Biochemist: How does a small protein grip a site where greasy side chains lie right beside charged ones? Covering the former sheds water favorably, but burying a charge without a partner is costly. Our target is a Lon N-terminal domain-containing protein from Gammaproteobacteria, possibly just one domain of it.

The target sequence is: MSKLSPFMQSFDQLPSTLPVFPLANAVVMPGGHLPLNIFEPRYINMLQDAMENHRLIGMIQPRDESAKPELYNIGCAARITRYEETNDGRLEISLTGLCRFEIKDEIVTTRGYRLIVPDWSKFARDYDDQSEPDVATQKSFISALKSYFNQTDMKLDWEVMEKLDSENLLNALFYFLNLSDEDKQMLIEIDTIEQRIKALTAILESTSKISEVRH

The starting minibinder is: MREPFIIDFSPEARPTVRQMVAVMRKHKERNNIPNEEMERFALIFFALKQALFGTSDEDERALREYQRELE

Predicted starting complex, target first:
Amino acid sequence: MSKLSPFMQSFDQLPSTLPVFPLANAVVMPGGHLPLNIFEPRYINMLQDAMENHRLIGMIQPRDESAKPELYNIGCAARITRYEETNDGRLEISLTGLCRFEIKDEIVTTRGYRLIVPDWSKFARDYDDQSEPDVATQKSFISALKSYFNQTDMKLDWEVMEKLDSENLLNALFYFLNLSDEDKQMLIEIDTIEQRIKALTAILESTSKISEVRH
Amino acid sequence: MREPFIIDFSPEARPTVRQMVAVMRKHKERNNIPNEEMERFALIFFALKQALFGTSDEDERALREYQRELE
Repeated sequence: MSKLSPFMQSFDQLPSTLPVFPLANAVVMPGGHLPLNIFEPRYINMLQDAMENHRLIGMIQPRDESAKPELYNIGCAARITRYEETNDGRLEISLTGLCRFEIKDEIVTTRGYRLIVPDWSKFARDYDDQSEPDVATQKSFISALKSYFNQTDMKLDWEVMEKLDSENLLNALFYFLNLSDEDKQMLIEIDTIEQRIKALTAILESTSKISEVRH
Repeated sequence: MREPFIIDFSPEARPTVRQMVAVMRKHKERNNIPNEEMERFALIFFALKQALFGTSDEDERALREYQRELE
């Protein structure tokens, strides 16, 4: 994520508390873009509060389906980059991933949504440009994506897709890949883009060969 | 097996999301693709356009209009 909107927080401006939206499989990478429709009153309240403050929410996976689930430890803060109220009482929002966080603590609130104390310190690298992986790694990644999408009704222009650097391509597509909750969680927890690209490539290659099993 | 479809992302074409949706509507009707599957395709193509060229406010409105059409 090499370029930020002039309105997005720098690393030094990241907040000391963060509202979180627990949602299975909804893993956003830094630089990823995610449109959502929000209708639950508690999450409408959360988004209204965030708009009056820093415009950030944390996307994080729950560990179970209970009413107040335990959370995975690492998620991604996203800025609300589009916010529209609809006549039927929903919010249509767009989120852009900004920086990963680790949960340090949780604060009890009466606002109906969860608030955590984030630890950003391990994730300053999310603001840095990372080197493109070597040619062999890039070729394997593109080949794995091609095989994955060839199993769908969709045909992508791979000559054009190869012009994106691998980090931008991964971050753009990641949310929409059909991966298990556990695989998405493992991938967001990997430290460097190169290691994440290699791990994702291996998962996609395995899934293509054993397509009837995973979920 | 259904016929695949393609959206031209060449720098010369540089499609708007509204142009992409027009192609998607034809493909959906021709192949009788379910609404949910078509929405997923629309989101992927939007994400790719964002990565390649960025998107405008009009592009986001076009995506939202198509999502409502598919509800």

Structural biologist: The site spans helices, strands and loops. The binder's second helix lies against a largely hydrophobic patch, its third helix meets the strands, and its N-terminal loop runs along a target loop. Every structure and binding outcome here is computed, not measured. Each candidate is compared with the best design so far, the parent.

Biochemist: What happens with binder leucines 52 and 63 both changed to valine?

Structural biologist: Leu52, in the second helix, rests on target Val160 and Leu164, while Leu63, in the third, grazes target Pro35. Predicted binding is weaker, so the parent stays. The candidate cannot be placed reliably on the target, leaving no contacts to explain the loss.

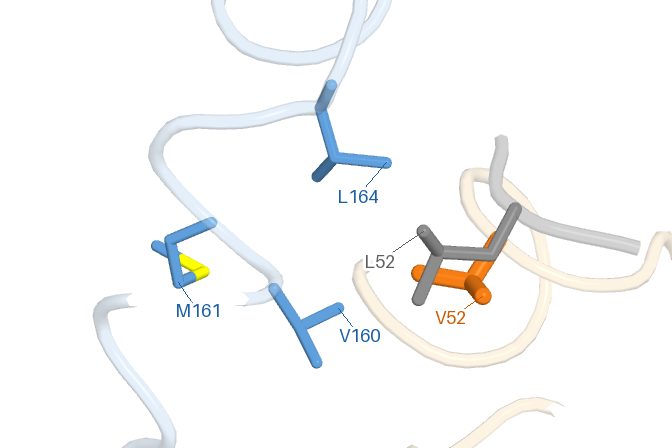
Leucine 52 to valine near target Val160, Met161 and Leu164, with the old side chain gray, the new one orange and target residues blue. Here and below, any dashes link polar atoms that lie close in one sampled model; the text counts only contacts that most of the models share.

Biochemist: And phenylalanine 41 to lysine?

Structural biologist: Phe41, in the binder's second helix, lies against Asp153 and Met154 of the target loop. Predicted affinity rises sharply, and this becomes the parent. Lys41 still touches Met154 but forms a salt bridge with Asp153, which also gains a hydrogen bond from binder His27. Lysine probably suits this boundary because its hydrocarbon stem can cover methionine while its charged tip pairs with the acid.

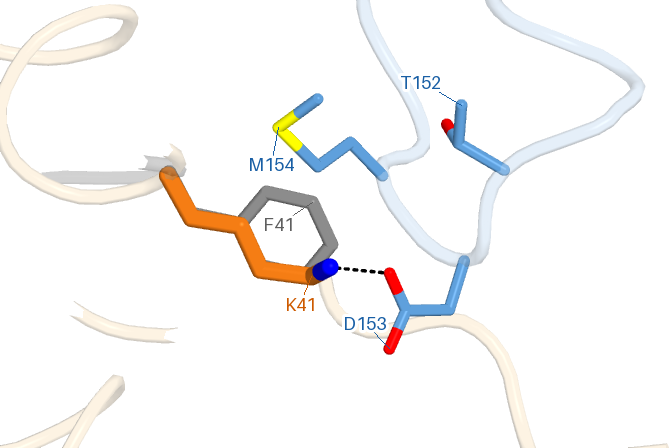
Phenylalanine 41 to lysine, beside target Thr152, Asp153 and Met154.

Biochemist: What about isoleucine 6 to glutamate with isoleucine 44 to phenylalanine?

Structural biologist: Ile6, in the binder's loop, touches target Lys155, and Ile44, in its second helix, meets target Phe149, Met154 and Phe176. The pair ranks better, and both are carried forward. Glu6 stays against Lys155, a suitable neighbor for an acid. Phe44 keeps the old contacts and reaches target Leu156, Ala172 and Leu173. Nearby packing adjusts: binder Leu43 moves from target Phe176 to Tyr175, and binder Phe9 leaves target Met161. The ring plausibly fills the hydrophobic patch more completely, though either substitution could contribute.

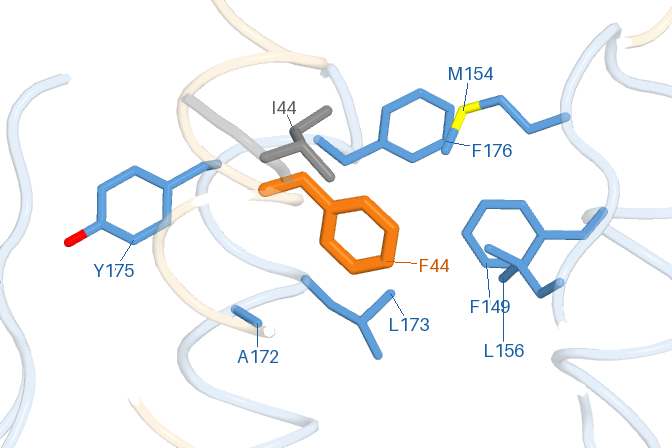
Isoleucine 44 to phenylalanine, among target Phe149, Met154, Leu156, Ala172, Leu173, Tyr175 and Phe176.

Biochemist: How does phenylalanine 9 to leucine fare?

Structural biologist: This binder loop residue now only brushes target Val160. Predicted affinity is about the same, and the parent is kept. Leu9 brushes Val160 too, suggesting the ring adds little there.

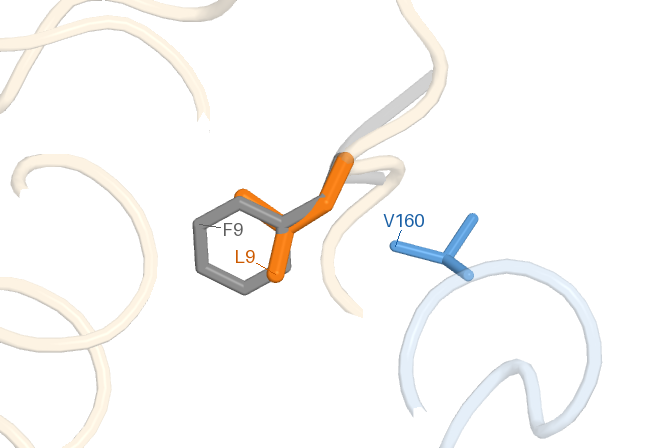
Phenylalanine 9 to leucine, near target Val160.

Biochemist: Take arginine 40 to lysine with glutamine 50 to leucine.

Structural biologist: Both sit in the binder's second helix. Arg40 lies against target Tyr175, Phe176 and Asn178 and hydrogen-bonds to the Phe176 backbone, while Gln50 hydrogen-bonds to target His33. The pair is predicted to be harmless, but is not adopted. Lys40 makes just a hydrogen bond to Asn178, and Leu50 has no stable contact, so the lost interactions may be worth little.

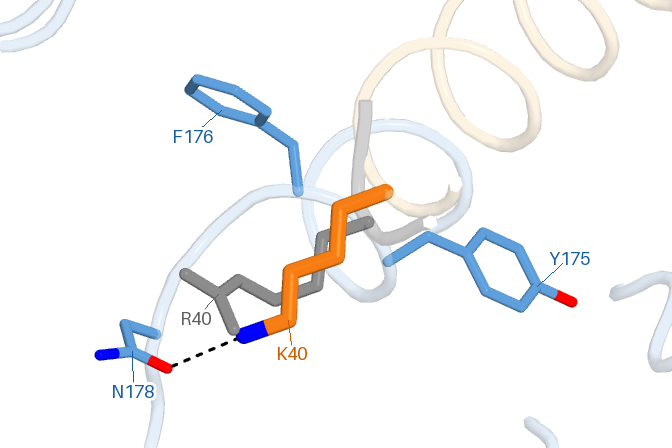
Arginine 40 to lysine, with target Tyr175, Phe176 and Asn178.

Biochemist: What of arginine 2 to histidine and glutamate 60 to tyrosine?

Structural biologist: Arg2, in the binder's loop, forms a salt bridge with target Asp153. Glu60, in its third helix, hydrogen-bonds to target His33 and Ser94 and leans on Arg82. The ranking hardly moves, so the parent stands. His2 scarcely reaches Asp153, and Tyr60 keeps only the Arg82 contact. Binder Arg68 now touches target Arg90, which might offset some of the loss.

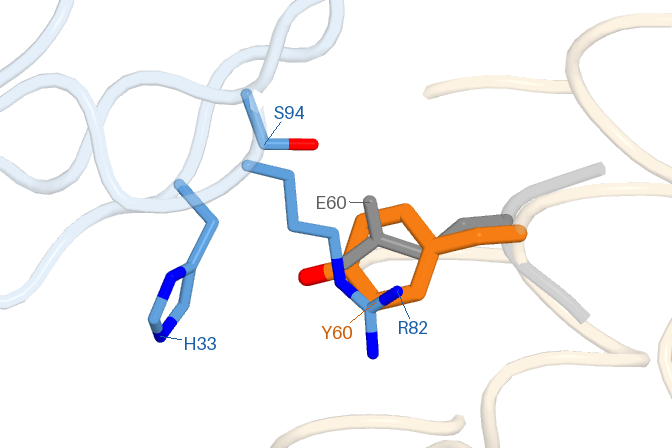
Glutamate 60 to tyrosine, near target His33, Arg82 and Ser94.

Biochemist: And glutamate 60 to threonine with arginine 64 to asparagine?

Structural biologist: Glu60 has those same partners. Binder Arg64, a turn along, touches target Glu92 and hydrogen-bonds to Ser94 and the Ile93 backbone, but sits near the like charge of target Arg82. Predicted binding is essentially unchanged, and neither is kept. Thr60 touches Arg82, while Asn64 retains Glu92 and makes a backbone hydrogen bond with target Asn37. Binder Arg61 pairs with target Glu84, and binder Gln67 bonds to Asn37 and the target's Pro35 backbone. One polar network seems to replace another of similar value.

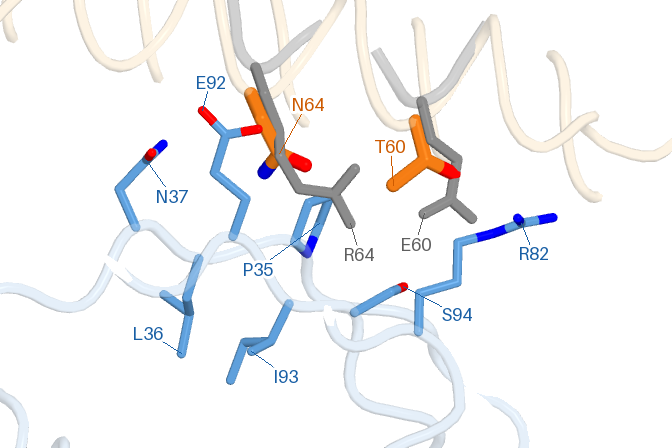
Arginine 64 to asparagine and glutamate 60 to threonine, near target Asn37, Arg82, Glu92 and Ser94.

Biochemist: What does glutamate 60 to tryptophan do alone?

Structural biologist: Glu60 again starts with its bonds to target His33 and Ser94 and its contact with Arg82. The candidate ranks level with the parent, which stays. Trp60 spreads over target Pro35, Arg82 and Ser94 without those hydrogen bonds. Together with tyrosine and threonine, this suggests a tolerant position.

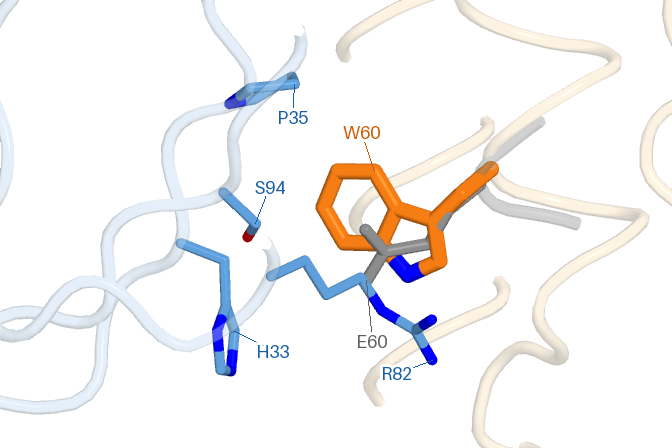
Glutamate 60 to tryptophan, with target His33, Pro35, Arg82 and Ser94.

Biochemist: Consider lysine 41 to tryptophan with leucine 43 to valine.

Structural biologist: Binder Lys41 pairs with target Asp153 and touches Met154 and Phe176, while binder Leu43 meets target Pro35 and Tyr175. The combination is expected to hurt and is dropped. Trp41 keeps the same neighbors without the salt bridge, and Val43 only skims Tyr175. Binder Phe5 and His27 also lose packing against the target loop. Lost charge pairing and shorter reach could both matter.

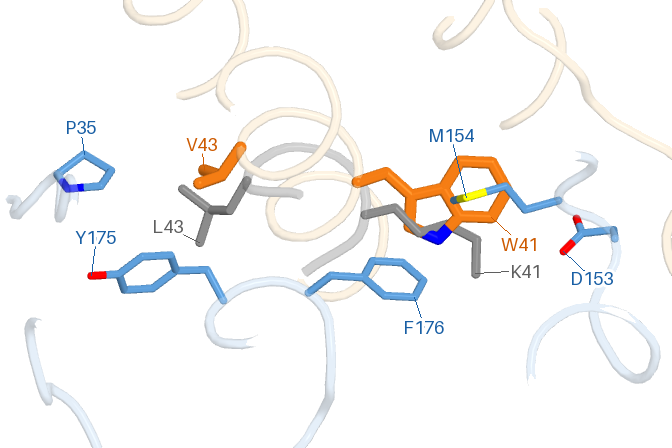
Lysine 41 to tryptophan and leucine 43 to valine, with target Pro35, Asp153, Met154, Tyr175 and Phe176.

Biochemist: How about glutamate 6 to proline and phenylalanine 46 to proline?

Structural biologist: Binder Glu6 rests on target Lys155, and Phe46, in the binder's second helix, on target His33. Predicted affinity falls steeply, so the parent remains. Neither proline holds a contact, binder Phe5 loses its backbone hydrogen bond to Lys155, and binder His27 loses its bond to target Asp153. Proline restricts the backbone and lacks an amide hydrogen, so it may distort the loop, the helix or both.

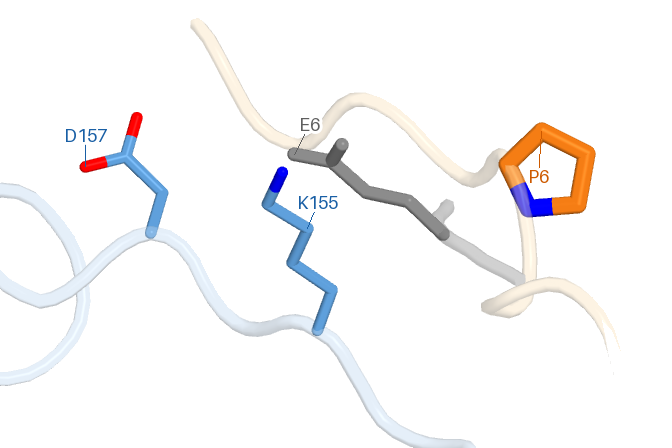
Glutamate 6 to proline, near target Lys155 and Asp157.

Biochemist: And arginine 40 to lysine with glutamine 50 to glutamate?

Structural biologist: Binder Arg40 lies along target Tyr175, Phe176 and Asn178, and binder Gln50 bonds to target His33. The predicted effect is neutral, leaving the parent in place. Lys40 bonds to Asn178, and Glu50 touches His33 without a hydrogen bond, which again looks dispensable.

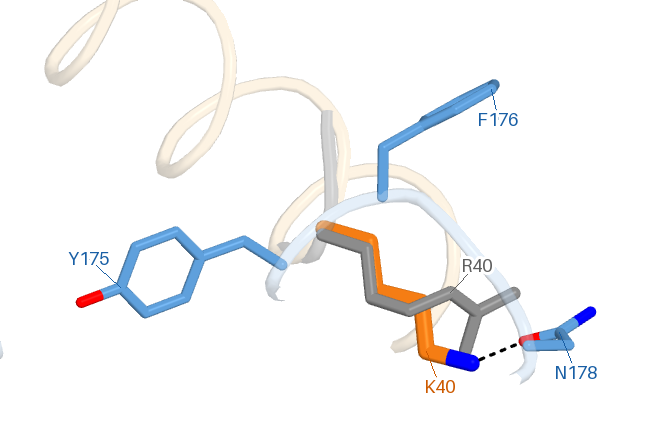
Arginine 40 to lysine, beside target Tyr175, Phe176 and Asn178.

Biochemist: What comes of phenylalanine 9 to isoleucine with lysine 41 to methionine?

Structural biologist: Binder Phe9 grazes target Val160, while binder Lys41 holds target Asp153, Met154 and Phe176. Predicted binding is far weaker, and both are discarded. The binder shifts on the target, leaving Ile9 without a steady partner and Met41 just brushing target Leu164. Methionine resembles lysine's stem but has no charge, so the missing salt bridge is a reasonable suspect, although isoleucine's effect is not separated out.

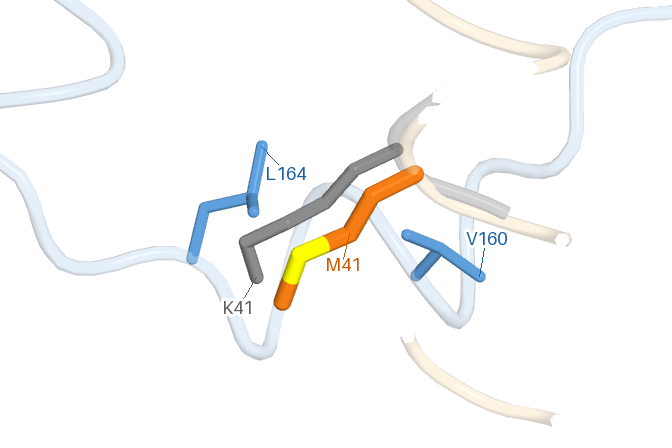
Lysine 41 to methionine, with the old binder laid onto the new pose, near target Val160 and Leu164.

Biochemist: Suppose arginine 40 to lysine comes with leucine 63 to isoleucine.

Structural biologist: Binder Arg40 has its contacts around target Phe176, and binder Leu63 sits on target Pro35. Predicted affinity holds steady, and the parent is retained. Lys40 again bonds to target Asn178, while Ile63 makes no lasting contact. Gains elsewhere, such as binder Phe45 reaching target Leu156, may balance the losses.

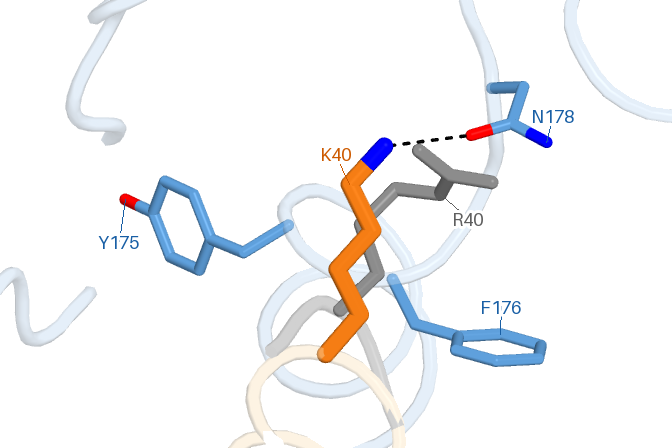
Arginine 40 to lysine, near target Tyr175, Phe176 and Asn178.

Biochemist: And leucine 63 to isoleucine with arginine 64 to phenylalanine?

Structural biologist: Binder Leu63 touches target Pro35, and binder Arg64 meets target Glu92, Ile93 and Ser94, close to Arg82. Predicted binding is stronger, making this the parent. Ile63 stays on Pro35, and Phe64 lies across target Pro35, Leu36, Arg82, Glu92 and Ile93. Binder Gln67 gains hydrogen bonds to target Asn37 and the Pro35 backbone. Asparagine at 64 also removes the repulsion, yet its candidate shows no gain, so the ring's broad packing is the likelier reason. Still, phenylalanine never appears without Ile63.

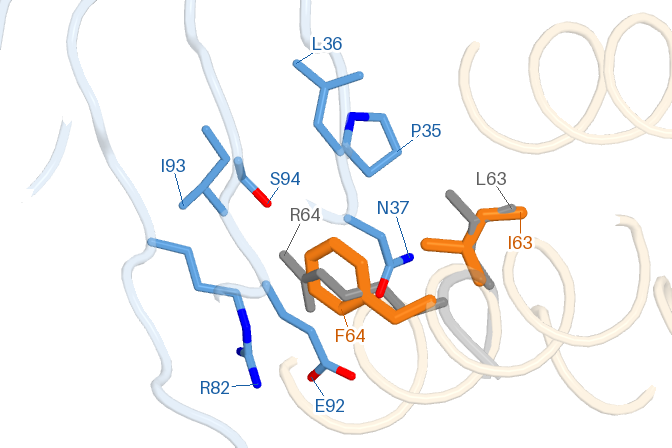
Arginine 64 to phenylalanine and leucine 63 to isoleucine, with target Pro35, Leu36, Arg82, Glu92 and Ile93.

Biochemist: What about aspartate 57 to glutamate?

Structural biologist: Asp57, in the binder's third helix, forms a salt bridge with target Arg82. The candidate ranks about the same and is not adopted. Glu57 keeps the bridge, so either length of acid appears to serve.

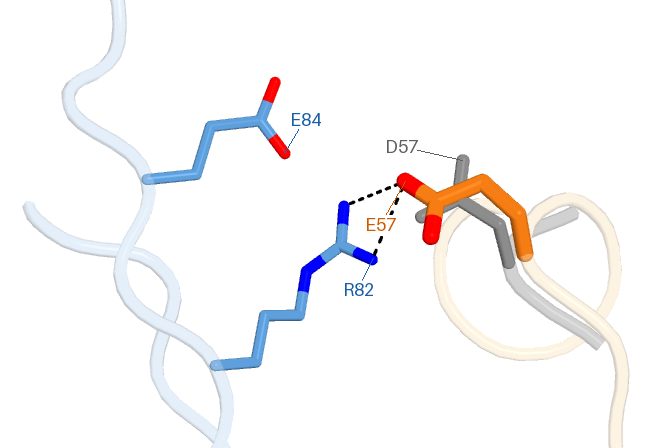
Aspartate 57 to glutamate, near target Arg82 and Glu84.

Biochemist: Which design ranks best overall?

Structural biologist: The one carrying Glu6, Lys41, Phe44, Ile63 and Phe64. It ranks far better than the start, and its interface is predicted with confidence.

Its sequence is: MREPFEIDFSPEARPTVRQMVAVMRKHKERNNIPNEEMERKALFFFALKQALFGTSDEDERAIFEYQRELE

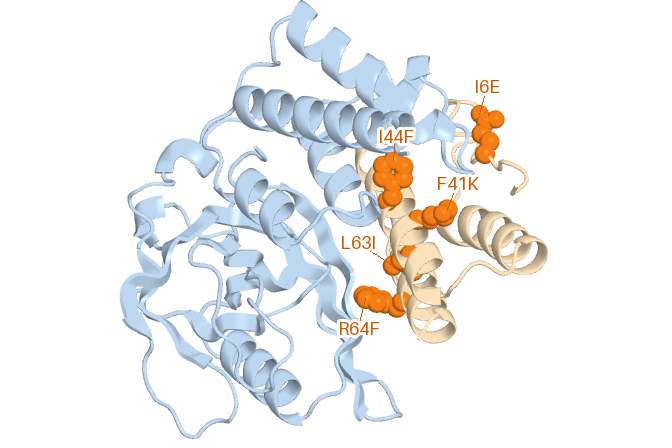
The whole final complex, with the target pale blue, the binder pale orange and side chains that differ from the start as orange spheres.

Biochemist: So what does this target want from a binder?

Structural biologist: The predictions favor broad hydrophobic packing, with partners for the charges alongside it. The clearest case is lysine at binder position 41, against target Asp153 and Met154. They also favor phenylalanine at 44, in the patch around target Phe149 and Phe176, and at 64, across the strands, though these come paired with Glu6 and Ile63 respectively. In the best design, binder Glu6 pairs with target Lys155, and binder Asp57 with target Arg82.

Binder positions 2, 40, 50 and 60 tolerate the replacements tried, as does 9 with leucine. Judging from paired substitutions, the predictions disfavor uncharged residues at 41, prolines at 6 and 46, and trimming the leucines at 43, 52 and 63 to valine.